Substitutions in a minibinder against a Deinococci flavin reductase family protein

A loop proline stood out at the binding site of the target, a flavin reductase family protein from Deinococci: the second and third helices of an 85-residue minibinder both rested against it. All structures and outcomes here were computed, not measured in an assay.

Target sequence: MVSDPLTASSAADESGGHRRVAPGLTVGELSGAAVGGREFRAALSRFATGITVVTMLGTTPDGEERPFGITVNAFLSLSLDPPLVAVSIDKRARAHATLMGATRFGVSVLAADQAPVSDHFAGRPVEPVGVPYEEYDGFPVIRGAIAQLVLRAEQRFDVGDHTLFVGRVEALRYADGAPLVYFGSAYRRLPEP

Starting binder: MTEEEKELLSIMRELKAEFLEAAKNGDYEAADEAKEEFKEVMDELYDYLHHMNKGGGGEAHEILYSLSLAFIRAYKRYLEERARQ

Computed backbone of the complex, before any changes:
């Protein structure tokens, strides 16, 4: 059973294609043209975020306006004066077409107990929940959120396979409460004091 | 669809088939294992689609939704049948 402690490393492993995740300090590593895919998402998942639902008004096939929402964790504040925020939306998403024509949109920051709401607007098959829209400043937002923003569409930027939608905050409100957190590709809670 | 989307969806289909076979044979350990693996791949694909804000409405998402719903229904039936044993 006792094997010779001789190192089996060989010159054959010197080829440029043998870079791999090393146990210990680094779980994954890519560089150059190999950057993308699963490892890109894995690296990004180390950055803990809140969860938002972006709301908008969409038009049904029969011409009726209805609220529509999409779960988004790629949300950021951009500017204090003027007050600007941004969301990044995939060009393939149904929300994308709606936002391209929108003059307003909403952002609701979800509370810790709103994972089912997040799943609903992420398009996961969940037990029916009541549609949790409510009106704020004349626009649909998510009931029970810890923050609700109503925005005027300001600018948009083509950024690879996404569009960055910049909105000017025209109304906001917030309350105390623990946030729903996204980290390690999973919903998390802040630890209790 | 991307090759990654196709690969993950294919794995989900295989795991659903493994679950159904194990459940049919009363192999509860294998059924529970296949269910856990299915959930792991399902969560990875939803993370892929939503971490990059790909949203619902693309071809991959429609297939993912259908597979996930079918599996959830099958799993509920499995739990009901198992409870009657």
């Amino acid at each position: 059973m006792v094997s010779d402690p001789l190192t089996a490393s060989s010159a054959a492993d010197e080829s440029g294609g043998h870079r791999r995740v090393a146990p210990g300090l680094t779980v994954g590593e890519l560089s150059g043209a190999a950057v993308g895919g699963r490892e890109f998402r894995a690296a990004l998942s180390r950055f803990a975020t809140g969860i938002t639902v972006v709301t908008m008004l969409g038009t049904t096939p029969d011409g009726e306006e209805r609220p529509f929402g999409i779960t988004v964790n790629a949300f950021l504040s951009l500017s204090l004066d003027p007050p600007l925020v941004a969301v990044s939306i995939d060009k393939r998403a149904r929300a994308h077409a709606t936002l391209m024509g929108a003059t307003r949109f909403g952002v609701s920051v979800l509370a810790a107990d709103q994972a089912p709401v997040s799943d609903h607007f992420a398009g996961r098959p969940v037990e029916p929940v009541g549609v949790p829209y409510e009106e704020y400043d004349g626009f649909p937002v998510i009931r029970g959120a810890i923050a609700q923003l109503v925005l005027r569409a300001e600018q948009r930027f083509d950024v690879g396979d996404h569009t960055l939608f910049v909105g000017r905050v025209e109304a906001l409100r917030y309350a105390d409460g623990a946030p729903l957190v996204y980290f390690g590709s999973a919903y998390r809670r802040l630890p209790e004091p | 669809m991307t090759e990654e989307e196709k690969e993950l969806l294919s794995i989900m289909r295989e795991l659903k088939a493994e679950f159904l076979e194990a459940a049919k044979n009363g192999d509860y350990e294998a059924a529970d294992e296949a269910k856990e693996e299915f959930k792991e791949v399902m969560d990875e694909l939803y993370d892929y689609l939503h971490h990059m804000n790909k949203g619902g409405g693309g071809e991959a998402h429609e297939i993912l939704y259908s597979l996930s719903l079918a599996f959830i229904r099958a799993y509920k039936r499995y739990l009901e049948e198992r409870a009657r044993q």

That proline, target P125, met binder Y46, Y65, S68, L69 and I72, while acidic binder residues paired with target R38, R41, R92 and R124. Each trial made substitutions in the parent sequence, meaning the best binder up to that point, and only improvements were carried forward.

1. The predicted effect of Y to I at position 65 on binding was strongly detrimental. In the binder's third helix, Y65 had lain against target P125, and the variant could not be placed reliably. Aromatic rings stack well on proline, which a shorter, branched isoleucine probably could not imitate.

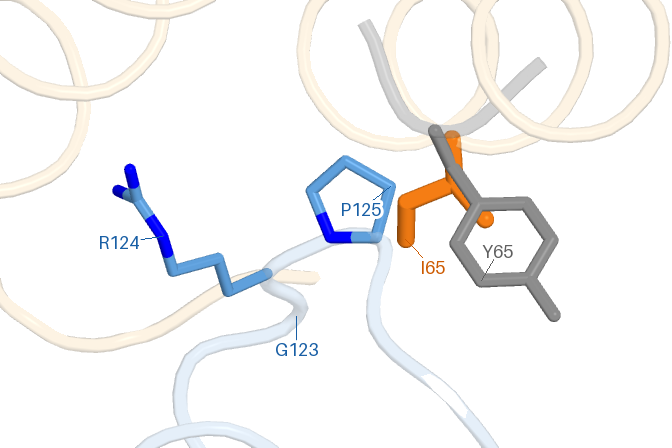
Y to I at position 65, with the old side chain gray, the new one orange and target G123, R124 and P125 blue. Dashes in these pictures mark polar contacts in a single prediction; only those that persist from model to model count as bonds in the text.

2. The variant with M to T at position 52 was expected to bind far more weakly than the parent sequence. M52, at the end of the binder's second helix, had touched target R41 and L44. Threonine gave no dependable binding arrangement, perhaps because it lacks methionine's flexible, nonpolar reach.

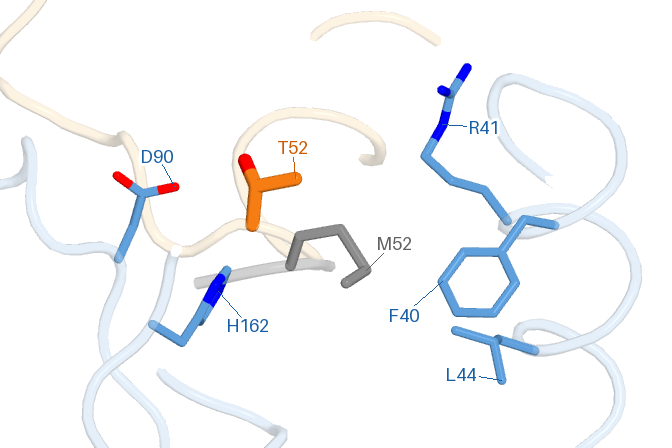
M to T at position 52, with target R41, L44 and H162.

3. Weaker binding was computed for N to L at position 53. This binder loop residue had only grazed target N73, A74, S88, D90 and H162. The variant's placement was uncertain, and such faint contacts did not explain the loss.

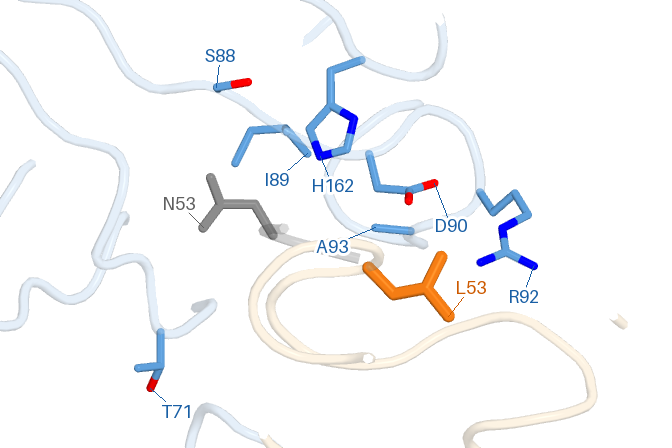
N to L at position 53, overlaid on the earlier design's pose, with target S88, D90 and H162.

4. The variant with K to S at position 54 and G to P at position 56 showed improved predicted binding and became the parent sequence. Both loop positions had scarcely reached the target. Now binder S54 hydrogen-bonded to target D90, while binder P56 lay against target G123 and shared a backbone hydrogen bond with target R94. Binder H50 also shifted from target A122 to N73 and Y182. A small polar group and a stiffer backbone may have seated the loop, but neither substitution was tested alone.

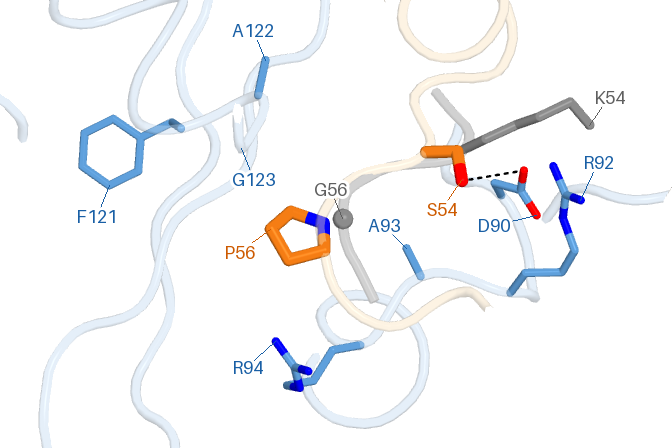
K to S at position 54 and G to P at position 56, with target D90, R94 and G123.

5. M to E at position 52 with G to W at position 57 yielded a binder predicted to grip far less firmly. In the new parent sequence, M52 contacted target H162, including a backbone hydrogen bond, and binder G57 brushed target R92 and R94. No reliable complex emerged, possibly owing to the added charge, the bulkier loop or both.

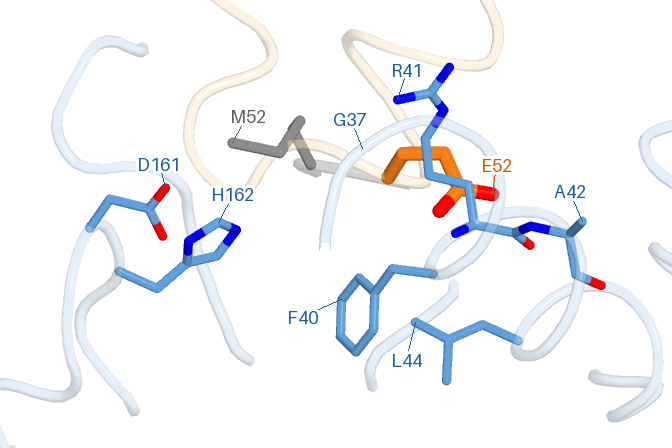
M to E at position 52, overlaid on the earlier design's pose, with target R41, L44 and H162.

6. The modelled effect of N to L at position 53, repeated in the altered loop, was strongly detrimental. Binder N53 by now rested on target V72 and hydrogen-bonded to the backbones of target N73 and D90. Leucine again left the placement uncertain. Its side chain cannot form hydrogen bonds, which plausibly cost more once the asparagine was engaged.

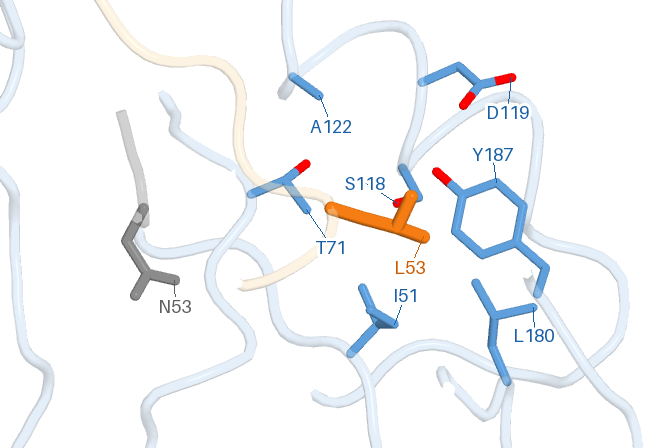
N to L at position 53, overlaid on the earlier design's pose, with target I51, T71 and A122.

7. The variant with E to N at position 4 was expected to bind more weakly than the parent sequence. In the binder's first helix, E4 had formed salt bridges with target R38 and R41. The shorter, neutral asparagine hardly reached R41, suggesting that these arginines favored a negative partner.

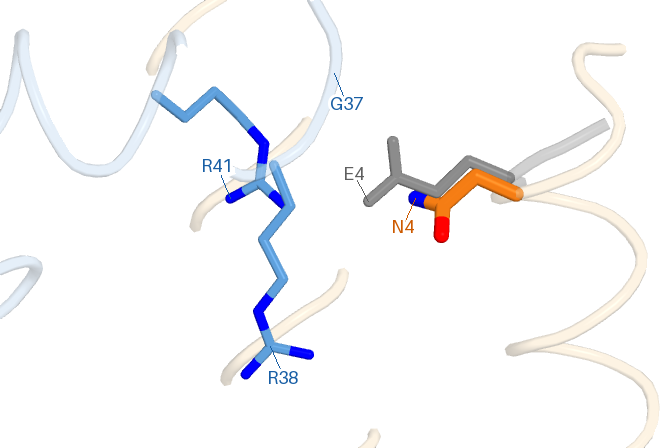
E to N at position 4, with target G37, R38 and R41.

8. Tighter binding was computed for H to M at position 50, and the substitution was kept. In the second helix, binder H50 had touched target N73 and Y182, hydrogen-bonding to the former. Methionine gave up that bond but retained both neighbors and added target I51 and T71. A flexible, nonpolar chain apparently fitted these strands better.

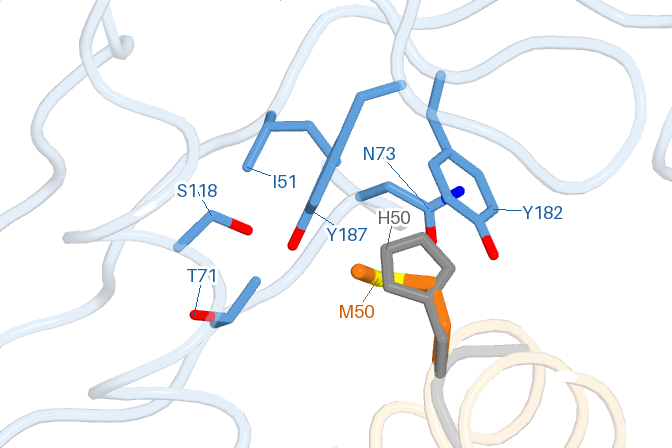
H to M at position 50, with target I51, T71, N73 and Y182.

9. The variant with I to W at position 72 showed reduced predicted binding. Binder I72, in the third helix, had leaned on target P125, whereas tryptophan found no lasting contact. Its large ring may not have fitted beside the proline.

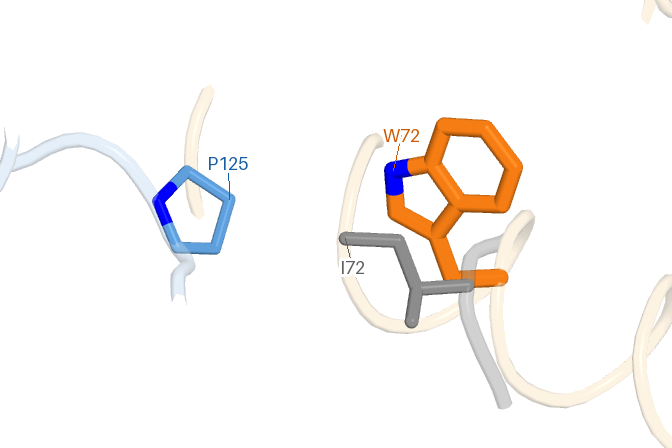
I to W at position 72, with target P125.

10. G to I at position 55 yielded a binder expected to hold the target much less firmly. The loop glycine had only skimmed target I70 and A93, and the variant had no trustworthy placement. Isoleucine may have crowded the site or prevented a backbone turn that glycine allows.

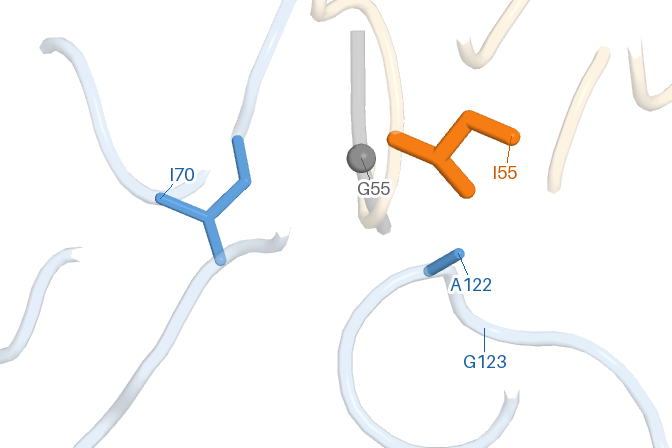
G to I at position 55, with target I70, A122 and G123.

11. The predicted effect of L to Y at position 49 was strongly favorable, and it entered the parent sequence. The second-helix leucine had made no stable target contact, and tyrosine only brushed target R92, while binder M50 lost touch with target I51. The contacts did not explain so large a gain.

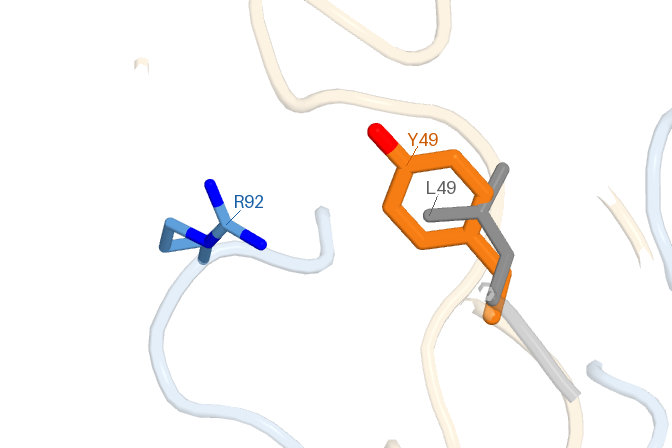
L to Y at position 49, with target R92.

12. The variant with D to Y at position 47 and Y to A at position 65 was expected to bind far more weakly. In the second helix, binder D47 had hydrogen-bonded to target Y182 and S185; tyrosine still touched S185 but made only a backbone hydrogen bond, with Y182. Binder A65 scarcely reached target P125. Either loss could have contributed.

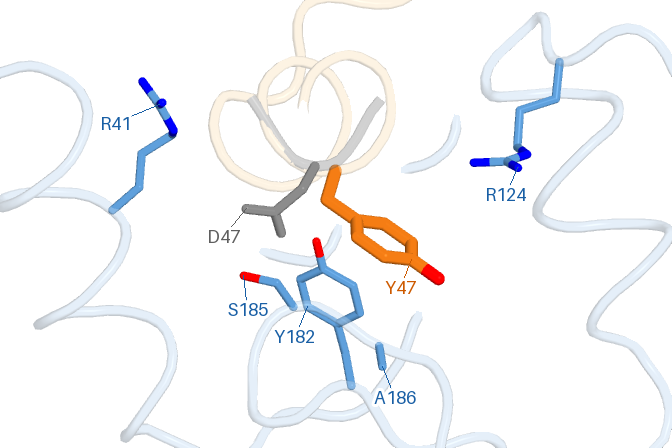
D to Y at position 47, with target R41, Y182 and S185.

13. Much weaker binding was computed for G to Y at position 57. The loop glycine had grazed target R92 and R94, whereas tyrosine pressed against target F68 and R94. However, binder N53 stopped packing against target A74, and binder K76 lost its salt bridge to target E127. Accommodating the ring may have displaced the binder.

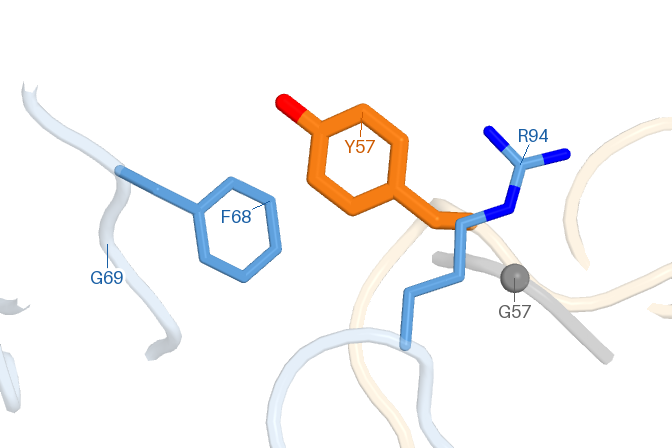
G to Y at position 57, with target F68, G69 and R94.

14. The variant with H to N at position 61 showed reduced modelled binding. In the third helix, binder H61 had hydrogen-bonded to the backbone of target A122 and touched target G123. Asparagine held neither contact, probably because it was too short.

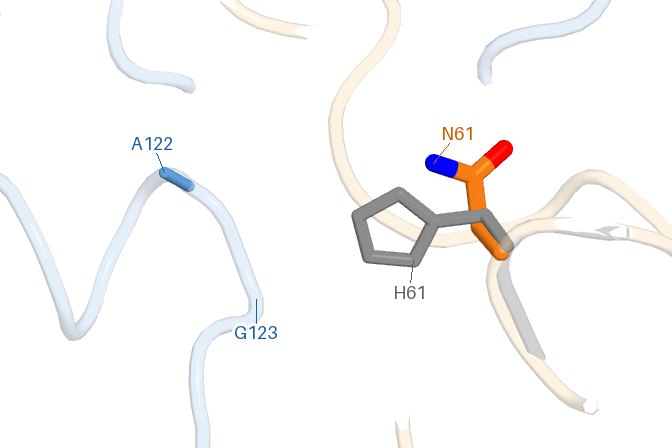
H to N at position 61, with target A122 and G123.

15. M to G at position 50 yielded a binder with a far looser predicted grip. Methionine had nestled against target T71, N73 and Y182, while glycine kept only slight contact with N73. Removing the side chain likely left a gap and may have destabilized the helix.

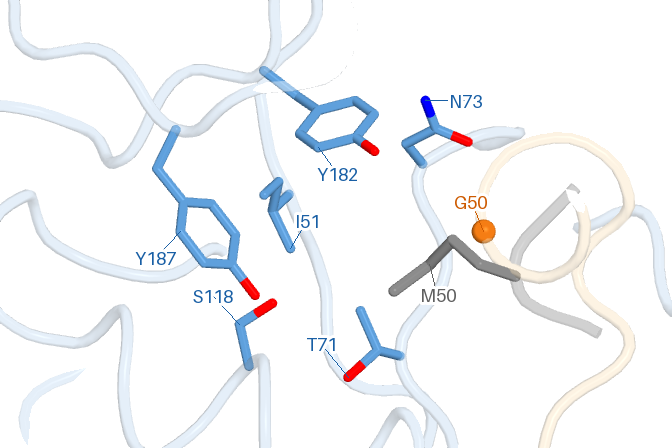
M to G at position 50, with target T71, N73 and Y182.

16. The computed effect of Y to K at position 46 was strongly detrimental. In the second helix, binder Y46 had covered target G123, R124 and P125 and hydrogen-bonded to the G123 backbone. Lysine engaged only R124, which lost its salt bridge to binder D43. A positive chain beside arginine was presumably a poor replacement for the broad ring.

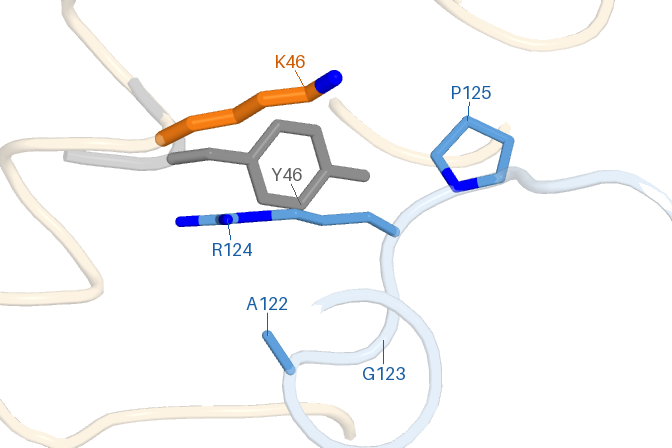
Y to K at position 46, with target G123, R124 and P125.

17. The variant with D to Y at position 47 and S to T at position 54 was expected to bind much more weakly. Binder T54 preserved serine's hydrogen bond to target D90, but binder Y47 touched target Y182 and S185 without aspartate's hydrogen bonds. That loss was a plausible cause, although binder P56 also left target G123 and neither substitution was isolated.

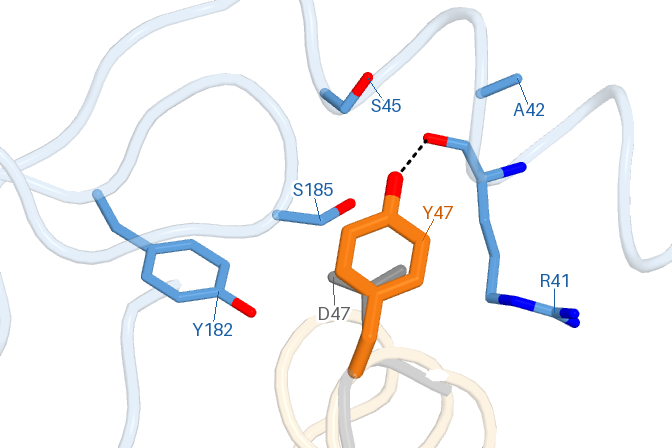
D to Y at position 47, with target S45, Y182 and S185.

18. Far weaker binding was computed for E to D at position 5. This first-helix position formed a salt bridge with target R92 before and after, and contacts were even gained elsewhere. The shorter side chain may have strained the pairing, but the contacts did not account for the decline.

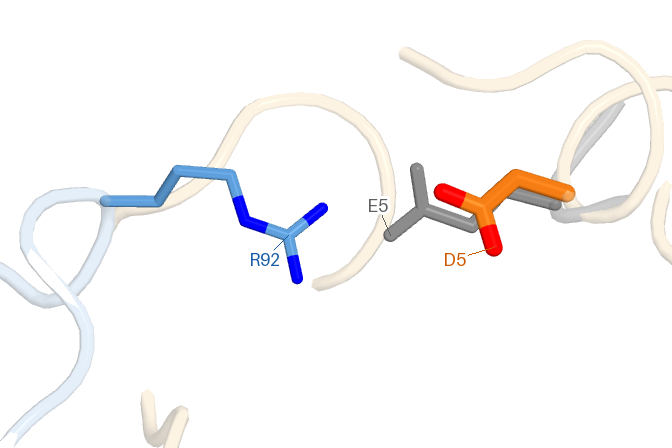
E to D at position 5, with target R92.

The best design came from trial 11 and was predicted to bind far better than the starting binder. It carried L to Y at position 49, H to M at position 50, K to S at position 54 and G to P at position 56.

Final binder: MTEEEKELLSIMRELKAEFLEAAKNGDYEAADEAKEEFKEVMDELYDYYMHMNSGPGGEAHEILYSLSLAFIRAYKRYLEERARQ

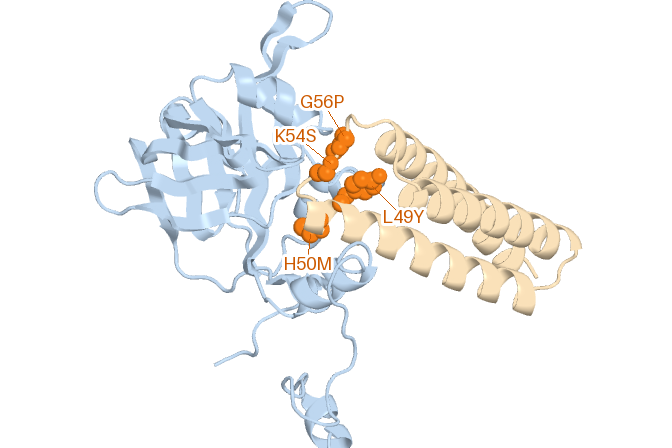
The final complex, with the target pale blue, the binder pale orange and side chains that differ from the start as orange spheres.

The predictions favored a binder that enclosed the target loop from A122 to P125, using tyrosines at positions 46 and 65, histidine at 61 and isoleucine at 72. They also favored methionine at 50 against target T71, N73 and Y182, methionine at 52 beside target H162, and glutamates at 4 and 5 facing target R41 and R92. Aspartate at 47 appeared to suit target Y182 and S185, though it was changed only in paired trials, and tyrosine at 49 helped for reasons that remained unclear.

In the binder loop, the predictions favored asparagine at 53 and the combination of serine at 54 with proline at 56, which together hydrogen-bonded to target N73, A74, D90 and R94. They argued against replacing the glycines at 55 and 57 with bulky residues, putting leucine at 53, lysine at 46 or tryptophan at 72, and shortening side chains that already held the target, even when the charge was preserved.